Mutating a nanobody against a putative cro-like protein

The starting design is a 126-residue nanobody that rests all three CDR loops, and part of its framework, against a largely helical site on a putative cro-like protein from Lactobacillaceae.

Starting design: QVQLVESGGGLVQAGDSLRLSCAASGRTLDDYVMGWFRQALGKEREFVAVIEWIGGNTYYTDSVKGRFTISRDNAKNTVYLQMNSLKPEDTAVYYCARKDLPPPGSGVVRNTPYYWGQGTQVTVSS

Target: MKKEINLALIRERRLKRGFSNEDMAKSLGLASSDKYFRREHGIYKFQASELPALSKKLGIPLEKFFI

The two are predicted to dock like this:
């Protein structure tokens, strides 16, 4: 089954919680804020290993990420 | 629908500067990201630089940090890429790109596509 991540939901929740791209990069273990920016804007895909931390940081259940 | 028109490409020598422009026309949205990707011959298209329209934050790929600067003119719906200290490895077709974003707090959580320009060639000879 092919699943696509809802990037718009991720962005809305990040902004609602007041987190910067740098905050998110740190939470996901990414080297820089532009690495997170690329993921949130579909330039680079979120890796499966990053999703648990993303879920915890944003308070979004893992299943709710998928369209 | 948004149309993107690039200009400013050309042939230059290593160490030179160029300034790319991209004018957006069509319906203006309140929130989007806009910027530049590039594709060298035989390679995948890669991210270069983008600016968030609201807030003005900028992001760069590592290989251009300190050399390239993205800027905008809100009145003209135009972004610029100032490319200094050009290297032969910067040779590529540069594409203007724009992604519209749902307004914060709108309740709209739908992924949106990128709009692309036609590209402008930048060639840096040694």
């Amino acid at each position: 089954m092919k699943k696509e991540i809802n990037l718009a939901l991720i962005r809305e929740r990040r902004l609602k919680r007041g987190f910067s791209n740098e905050d998110m990069a740190k939470s996901l273990g990414l080297a820089s804020s532009d690495k997170y920016f690329r993921r949130e804007h579909g330039i680079y895909k979120f890796q499966a290993s990053e999703l648990p931390a993303l879920s915890k940081k944003l308070g979004i259940p893992l299943e709710k990420f998928f369209i | 629908q948004v149309q993107l028109v690039e200009s400013g490409g050309g042939l230059v020598q290593a160490g030179d500067s160029l300034r790319l422009s991209c004018a957006a026309s069509g319906r203006t949205l309140d929130d989007y990201v806009m910027g530049w990707f590039r594709q060298a011959l035989g390679k995948e298209r890669e991210f270069v630089a983008v600016i968030e329209w609201i807030g003005g934050n900028t992001y760069y790929t590592d290989s251009v940090k300190g050399r390239f600067t993205i800027s905008r003119d809100n009145a003209k719906n135009t972004v610029y890429l100032q490319m200094n200290s050009l290297k032969p490895e910067d040779t590529a077709v540069y594409y203007c790109a724009r992604k519209d974003l749902p307004p914060p707090g709108s309740g709209v959580v739908r992924n949106t596509p990128y709009y692309w320009g036609q590209g402008t060639q930048v060639t840096v000879s040694s």

Numbering is sequential along each chain, not by an antibody scheme. The binder's CDR1 forms a salt bridge with target R11, CDR2 covers target F37, and the framework meets target R38 and I43. CDR3 reaches target H41 and the stretch from I5 to L15. Every structure and effect on binding here comes from computation, not experiment. Each mutant is made from, and compared with, the baseline: the best design so far.

1. Q: Binder N57, in CDR2, has no lasting target contact. What's the predicted effect of N57K on binding? A: Positive, and N57K enters the baseline. The lysine only grazes target S33, so the contacts don't explain the gain.

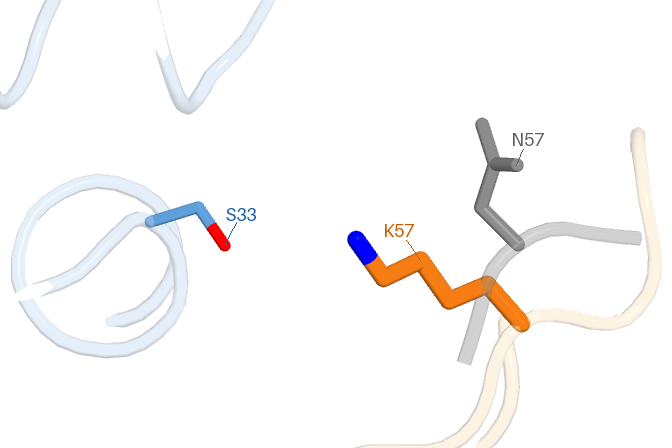
N57K beside target S33, with the old side chain gray, the new one orange and target residues blue. Dashes in these pictures mark polar contacts in a single prediction; the text follows the consensus of the predictions, so the two can differ.

2. Q: In CDR2, Y59 lies against target D34 and F37; in CDR3, L101 touches target R11 and H41. What's the binding verdict on Y59V with L101W? A: Favorable: stronger predicted binding, and both are kept. Valine retains the tyrosine's partners, while tryptophan adds target L7, A8 and E40. Salt bridges appear from binder E52 to target R11 and binder K57 to target D34. Broader packing and paired charges probably help, though neither mutation can be credited alone.

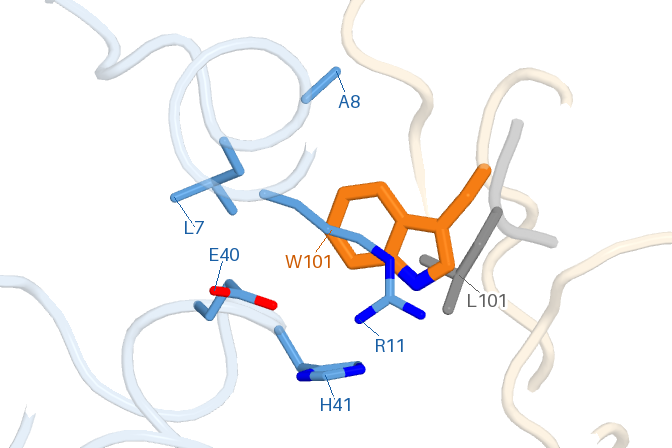
L101W with target L7, A8, R11, E40 and H41.

3. Q: V33 in CDR1 touches target H41, and P102 in CDR3 touches target A8. True or false: the V33F, P102G mutant is predicted to bind less tightly than the baseline? A: True. Phenylalanine still meets H41, but glycine leaves A8, and binder W101 loses target E40. Extra bulk or a floppier loop could be responsible.

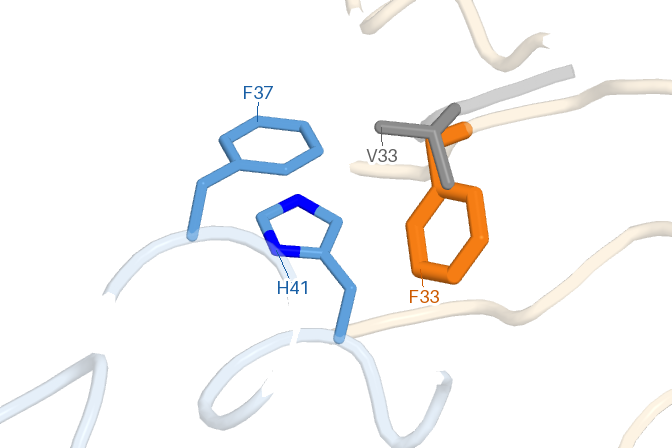
V33F with target F37 and H41.

4. Q: CDR2's E52 pairs with target R11 and touches F37; CDR3's N111 hydrogen-bonds to the target's L7 backbone and touches I67. Is predicted binding preserved, improved, or reduced following E52V and N111W? A: Greatly reduced. No reliable bound arrangement emerges. Losing the salt bridge, or forcing a large ring against the target's backbone, might explain it.

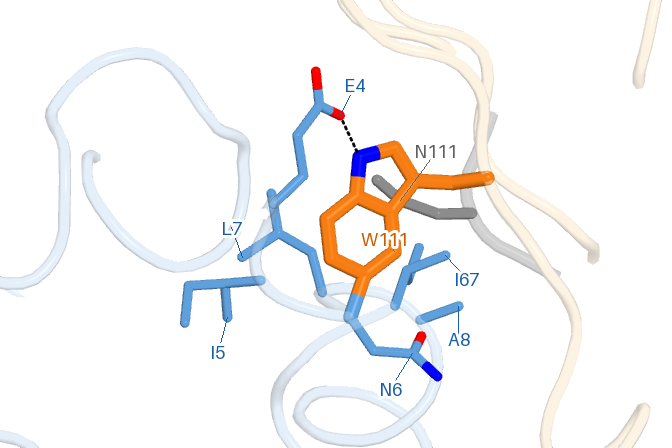
N111W with target E4 through A8 and I67.

5. Q: Binder E52 pairs with target R11, and Y114 in CDR3 hydrogen-bonds to the target's H41 backbone. What verdict would you give E52Q with Y114H? A: Unfavorable; predicted binding drops sharply. The binder cannot be placed with confidence. Glutamine lacks the charge and histidine has less reach than tyrosine, so either may matter.

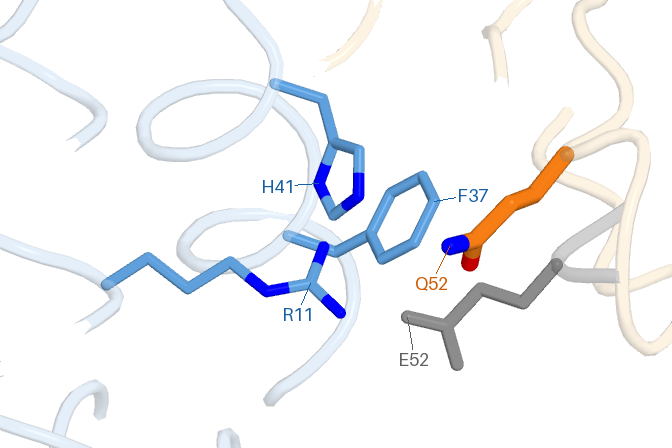
E52Q with target R11, F37 and H41.

6. Q: V50 in CDR2 sits against target F37. Tell me if V50Y compromises binding. A: Yes, severely, in the prediction. The complex has no dependable geometry, which suggests that tyrosine is too large for the space beside F37.

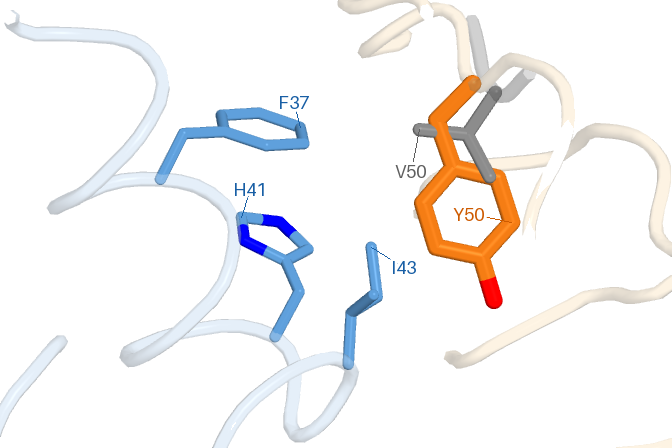
V50Y with target F37, H41 and I43.

7. Q: Binder V50 touches target F37, and binder Y114 bonds to the target's H41 backbone. What's the predicted effect of V50L with Y114P? A: Strongly negative. Leucine keeps F37 and adds target I43, but proline makes no steady contact, and binder N111 loses its bond to target L7. Proline may distort CDR3, although leucine could share the blame.

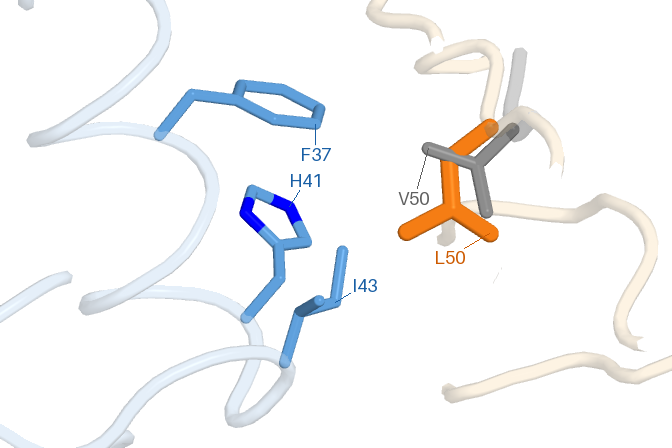
V50L with target F37, H41 and I43.

8. Q: Binder N111 nestles against target L7 and I67, bonding to the L7 backbone. What's the binding verdict on N111S? A: Unfavorable: weaker predicted binding. Serine merely brushes target A8 and is probably too short to fill the asparagine's place.

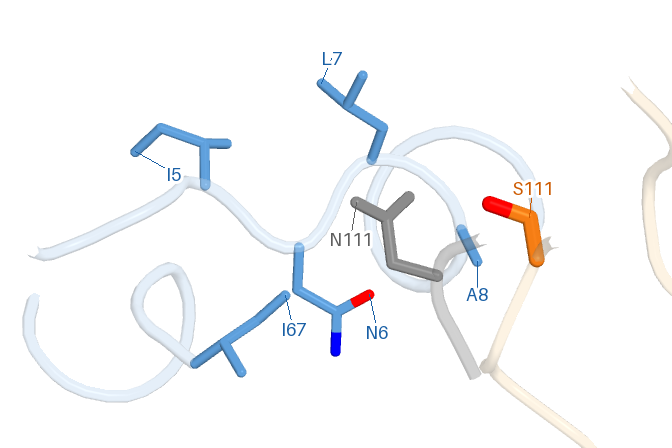
N111S with target I5 through A8 and I67.

9. Q: Binder V33 and V50 touch target H41 and F37, respectively. True or false: the V33W, V50A mutant binds less tightly than the baseline? A: True; it is predicted to bind far less tightly. No trustworthy complex results. Tryptophan may crowd H41, while alanine may leave a gap beside F37.

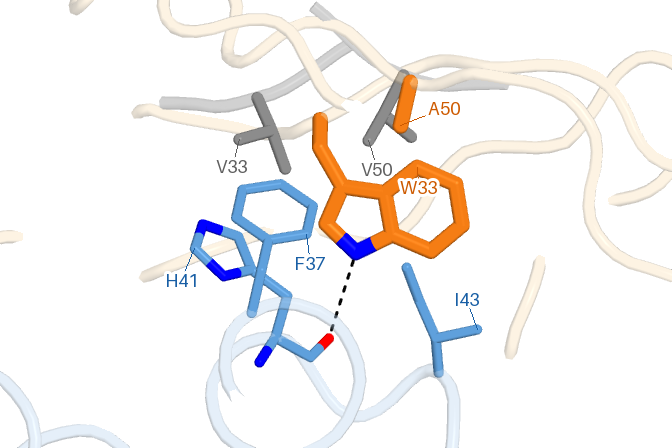
V33W and V50A with target F37, H41 and I43.

10. Q: Binder K57 forms a salt bridge with target D34 and leans on target F37. Is predicted binding preserved, improved, or reduced following K57H? A: Preserved, and the baseline keeps lysine. Histidine holds on to F37 without the salt bridge, suggesting that this charge pair is dispensable.

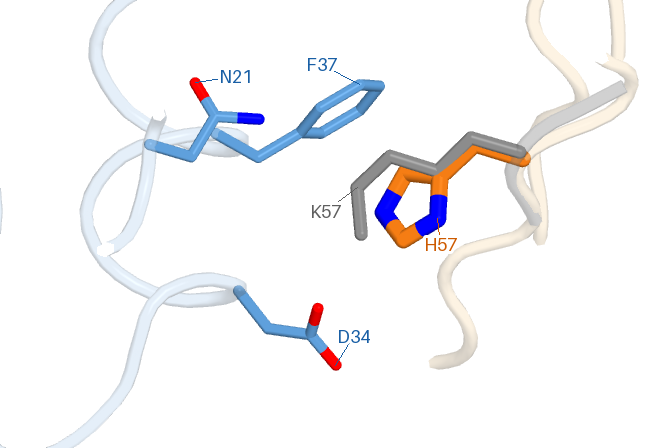
K57H with target N21, D34 and F37.

11. Q: Binder E52 pairs with target R11 beside target F37. What verdict would you give E52Y? A: Unfavorable; predicted binding falls steeply. The binder's placement becomes uncertain. This lone change suggests that a bulky neutral ring cannot stand in for a carboxylate facing arginine.

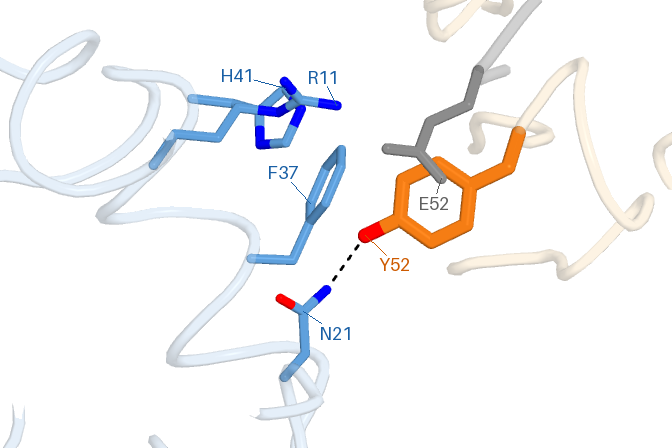
E52Y with target R11, N21, F37 and H41.

12. Q: Binder V33 rests on target H41. Tell me if V33H compromises binding. A: Yes, predicted binding is much weaker. Histidine still touches H41, binder E52 gains a hydrogen bond to it, and binder W101 loses target E40. A larger, polar ring may fit poorly, but these modest shifts don't explain so large a loss.

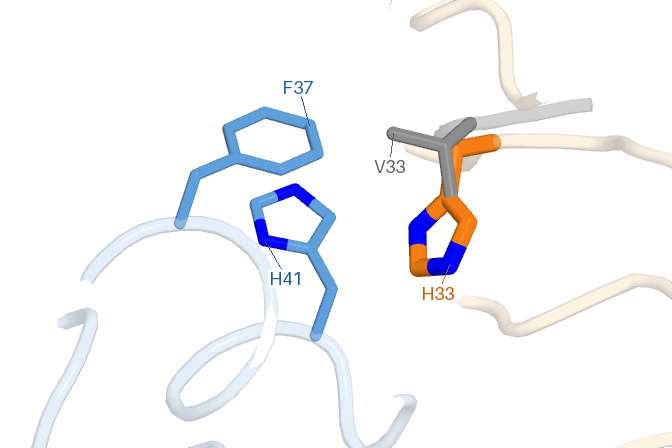
V33H with target F37 and H41.

13. Q: Binder P102 touches target A8, and binder Y114 bonds to the target's H41 backbone. What's the predicted effect of P102L with Y114E? A: Strongly negative. No convincing bound position is found. Replacing proline may loosen CDR3, and glutamate is unlikely to reproduce the tyrosine's hydrogen bond.

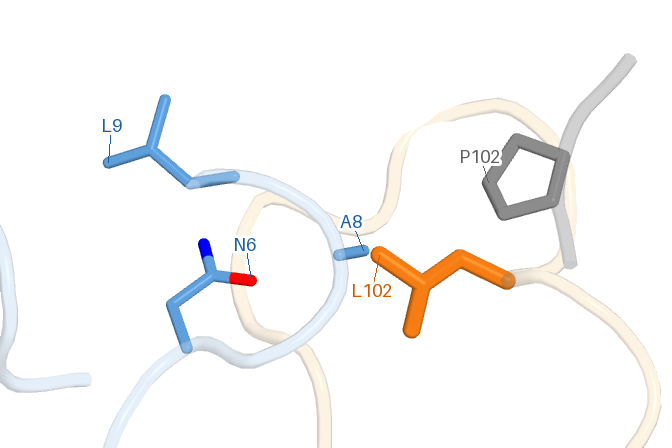
P102L, laid onto the earlier design's pose, with target N6, A8 and L9.

14. Q: CDR1's D31 and CDR2's K57 form salt bridges with target R11 and D34, respectively. What's the binding verdict on D31W with K57E? A: Unfavorable: much weaker predicted binding. The binder shifts, tryptophan finds no steady partner, and glutamate turns to target R14, S20 and N21. Losing the pairing with R11, or repulsion from D34, could drive the move.

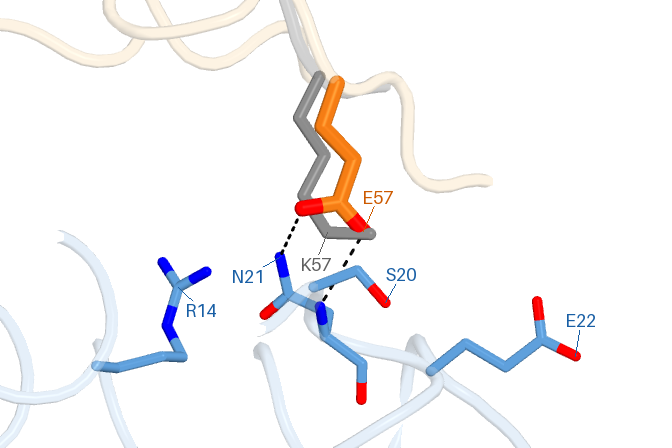
K57E with target R14, S20, N21 and E22, the old binder laid onto the new pose.

15. Q: In CDR3, W101 spans target L7, A8, R11, E40 and H41, while V109 touches target A8, L9 and E12 and bonds through its backbone to target N6. True or false: the W101L, V109T mutant is predicted to bind less tightly? A: True. Threonine keeps the valine's contacts, but leucine reaches only R11 and H41. Lost packing at 101 seems the likelier cause, though it isn't tested alone.

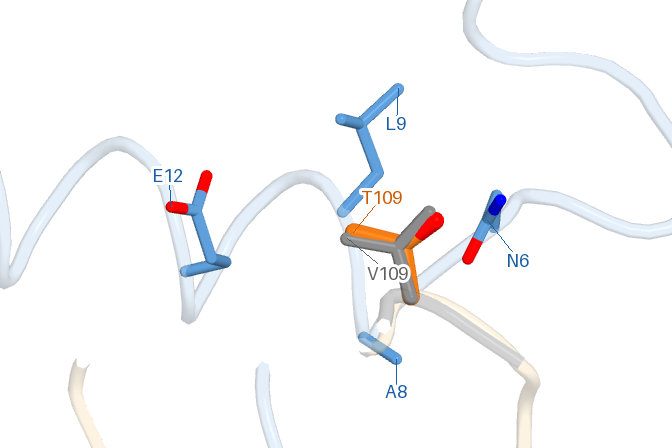
V109T with target N6, A8, L9 and E12.

16. Q: CDR2's G55 has no steady partner, while binder W101 lies across target L7, A8, R11, E40 and H41. Is predicted binding preserved, improved, or reduced following G55S and W101Y? A: Improved, and both join the baseline. Serine makes no lasting contact. Tyrosine packs against A8, R11 and H41 and hydrogen-bonds to H41 and the E40 backbone. Those bonds plausibly help, though serine could contribute indirectly.

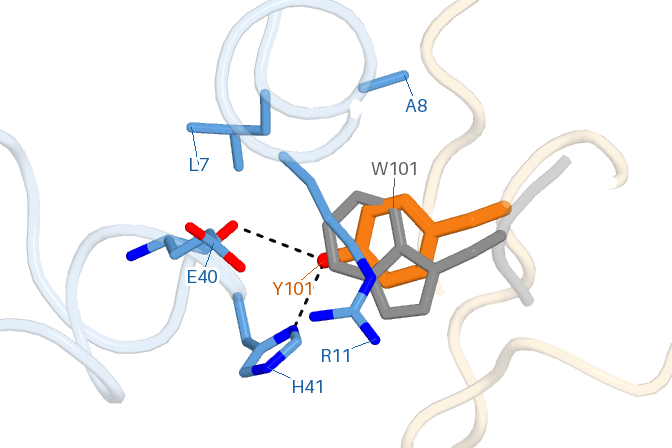
W101Y with target L7, A8, R11, E40 and H41.

17. Q: Binder V59 touches target D34 and F37, and binder Y101 bonds to target E40 and H41. What verdict would you give V59Y with Y101L, both starting residues? A: Unfavorable; predicted binding goes far down. Binder Y59 gains a hydrogen bond to target N21, but leucine cannot make the bonds at 101, and binder D31 loses its salt bridge to target R11. These losses probably outweigh the gain.

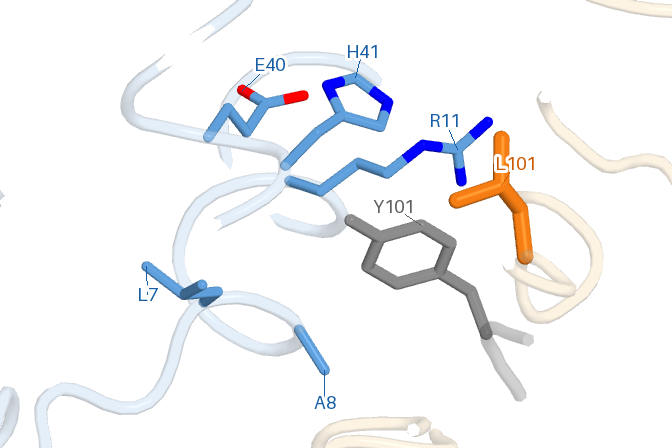
Y101L with target L7, A8, R11, E40 and H41.

18. Q: Binder V59 meets target D34 and F37; binder V109 touches target L9 and E12, its backbone bonded to target N6. Tell me if V59Y with V109P compromises binding. A: Yes, predicted binding suffers greatly. Tyrosine trades D34 and F37 for target N21, and binder K57 loses both as well. Proline, which has no backbone NH to donate, loses steady contact. Either loop could account for the decline.

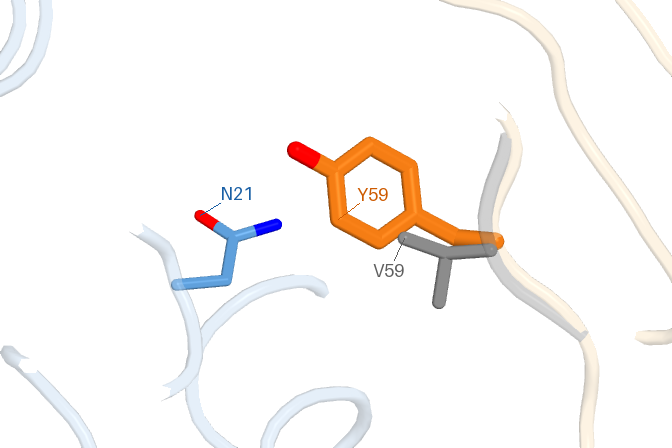
V59Y with target N21, the old binder laid onto the new pose.

The best design is mutant 16, carrying G55S, N57K, Y59V and L101Y relative to the start. It is predicted to bind far better than the starting design, with moderate confidence in its modelled interface.

Final design: QVQLVESGGGLVQAGDSLRLSCAASGRTLDDYVMGWFRQALGKEREFVAVIEWISGKTVYTDSVKGRFTISRDNAKNTVYLQMNSLKPEDTAVYYCARKDYPPPGSGVVRNTPYYWGQGTQVTVSS

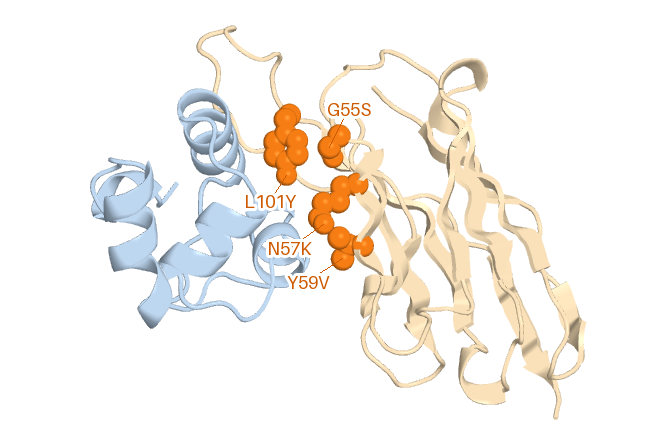
The final complex, with the target pale blue, the binder pale orange and side chains that differ from the start as orange spheres.

What does this target want from a binder? The predictions favor an aromatic residue at binder position 101 against target A8, R11 and H41, especially tyrosine, which can both pack and hydrogen-bond there. They also favor acidic residues at binder 31 and 52, facing target R11. Around target F37 and H41, they favor compact valines at binder 33, 50 and 59, with lysine or histidine at 57. In CDR3, they favor keeping the hydrogen bonds from N111 and Y114 to the target's backbone, and from the V109 backbone to target N6.

The changes to avoid in the binder appear to be rings at 33, 50 or 52, serine at 111, and proline at 109 or 114, along with losing the acid at 31 while reversing the charge at 57. The preferences at 31, 59, 101, 109 and 114 rest on paired mutations and are less certain.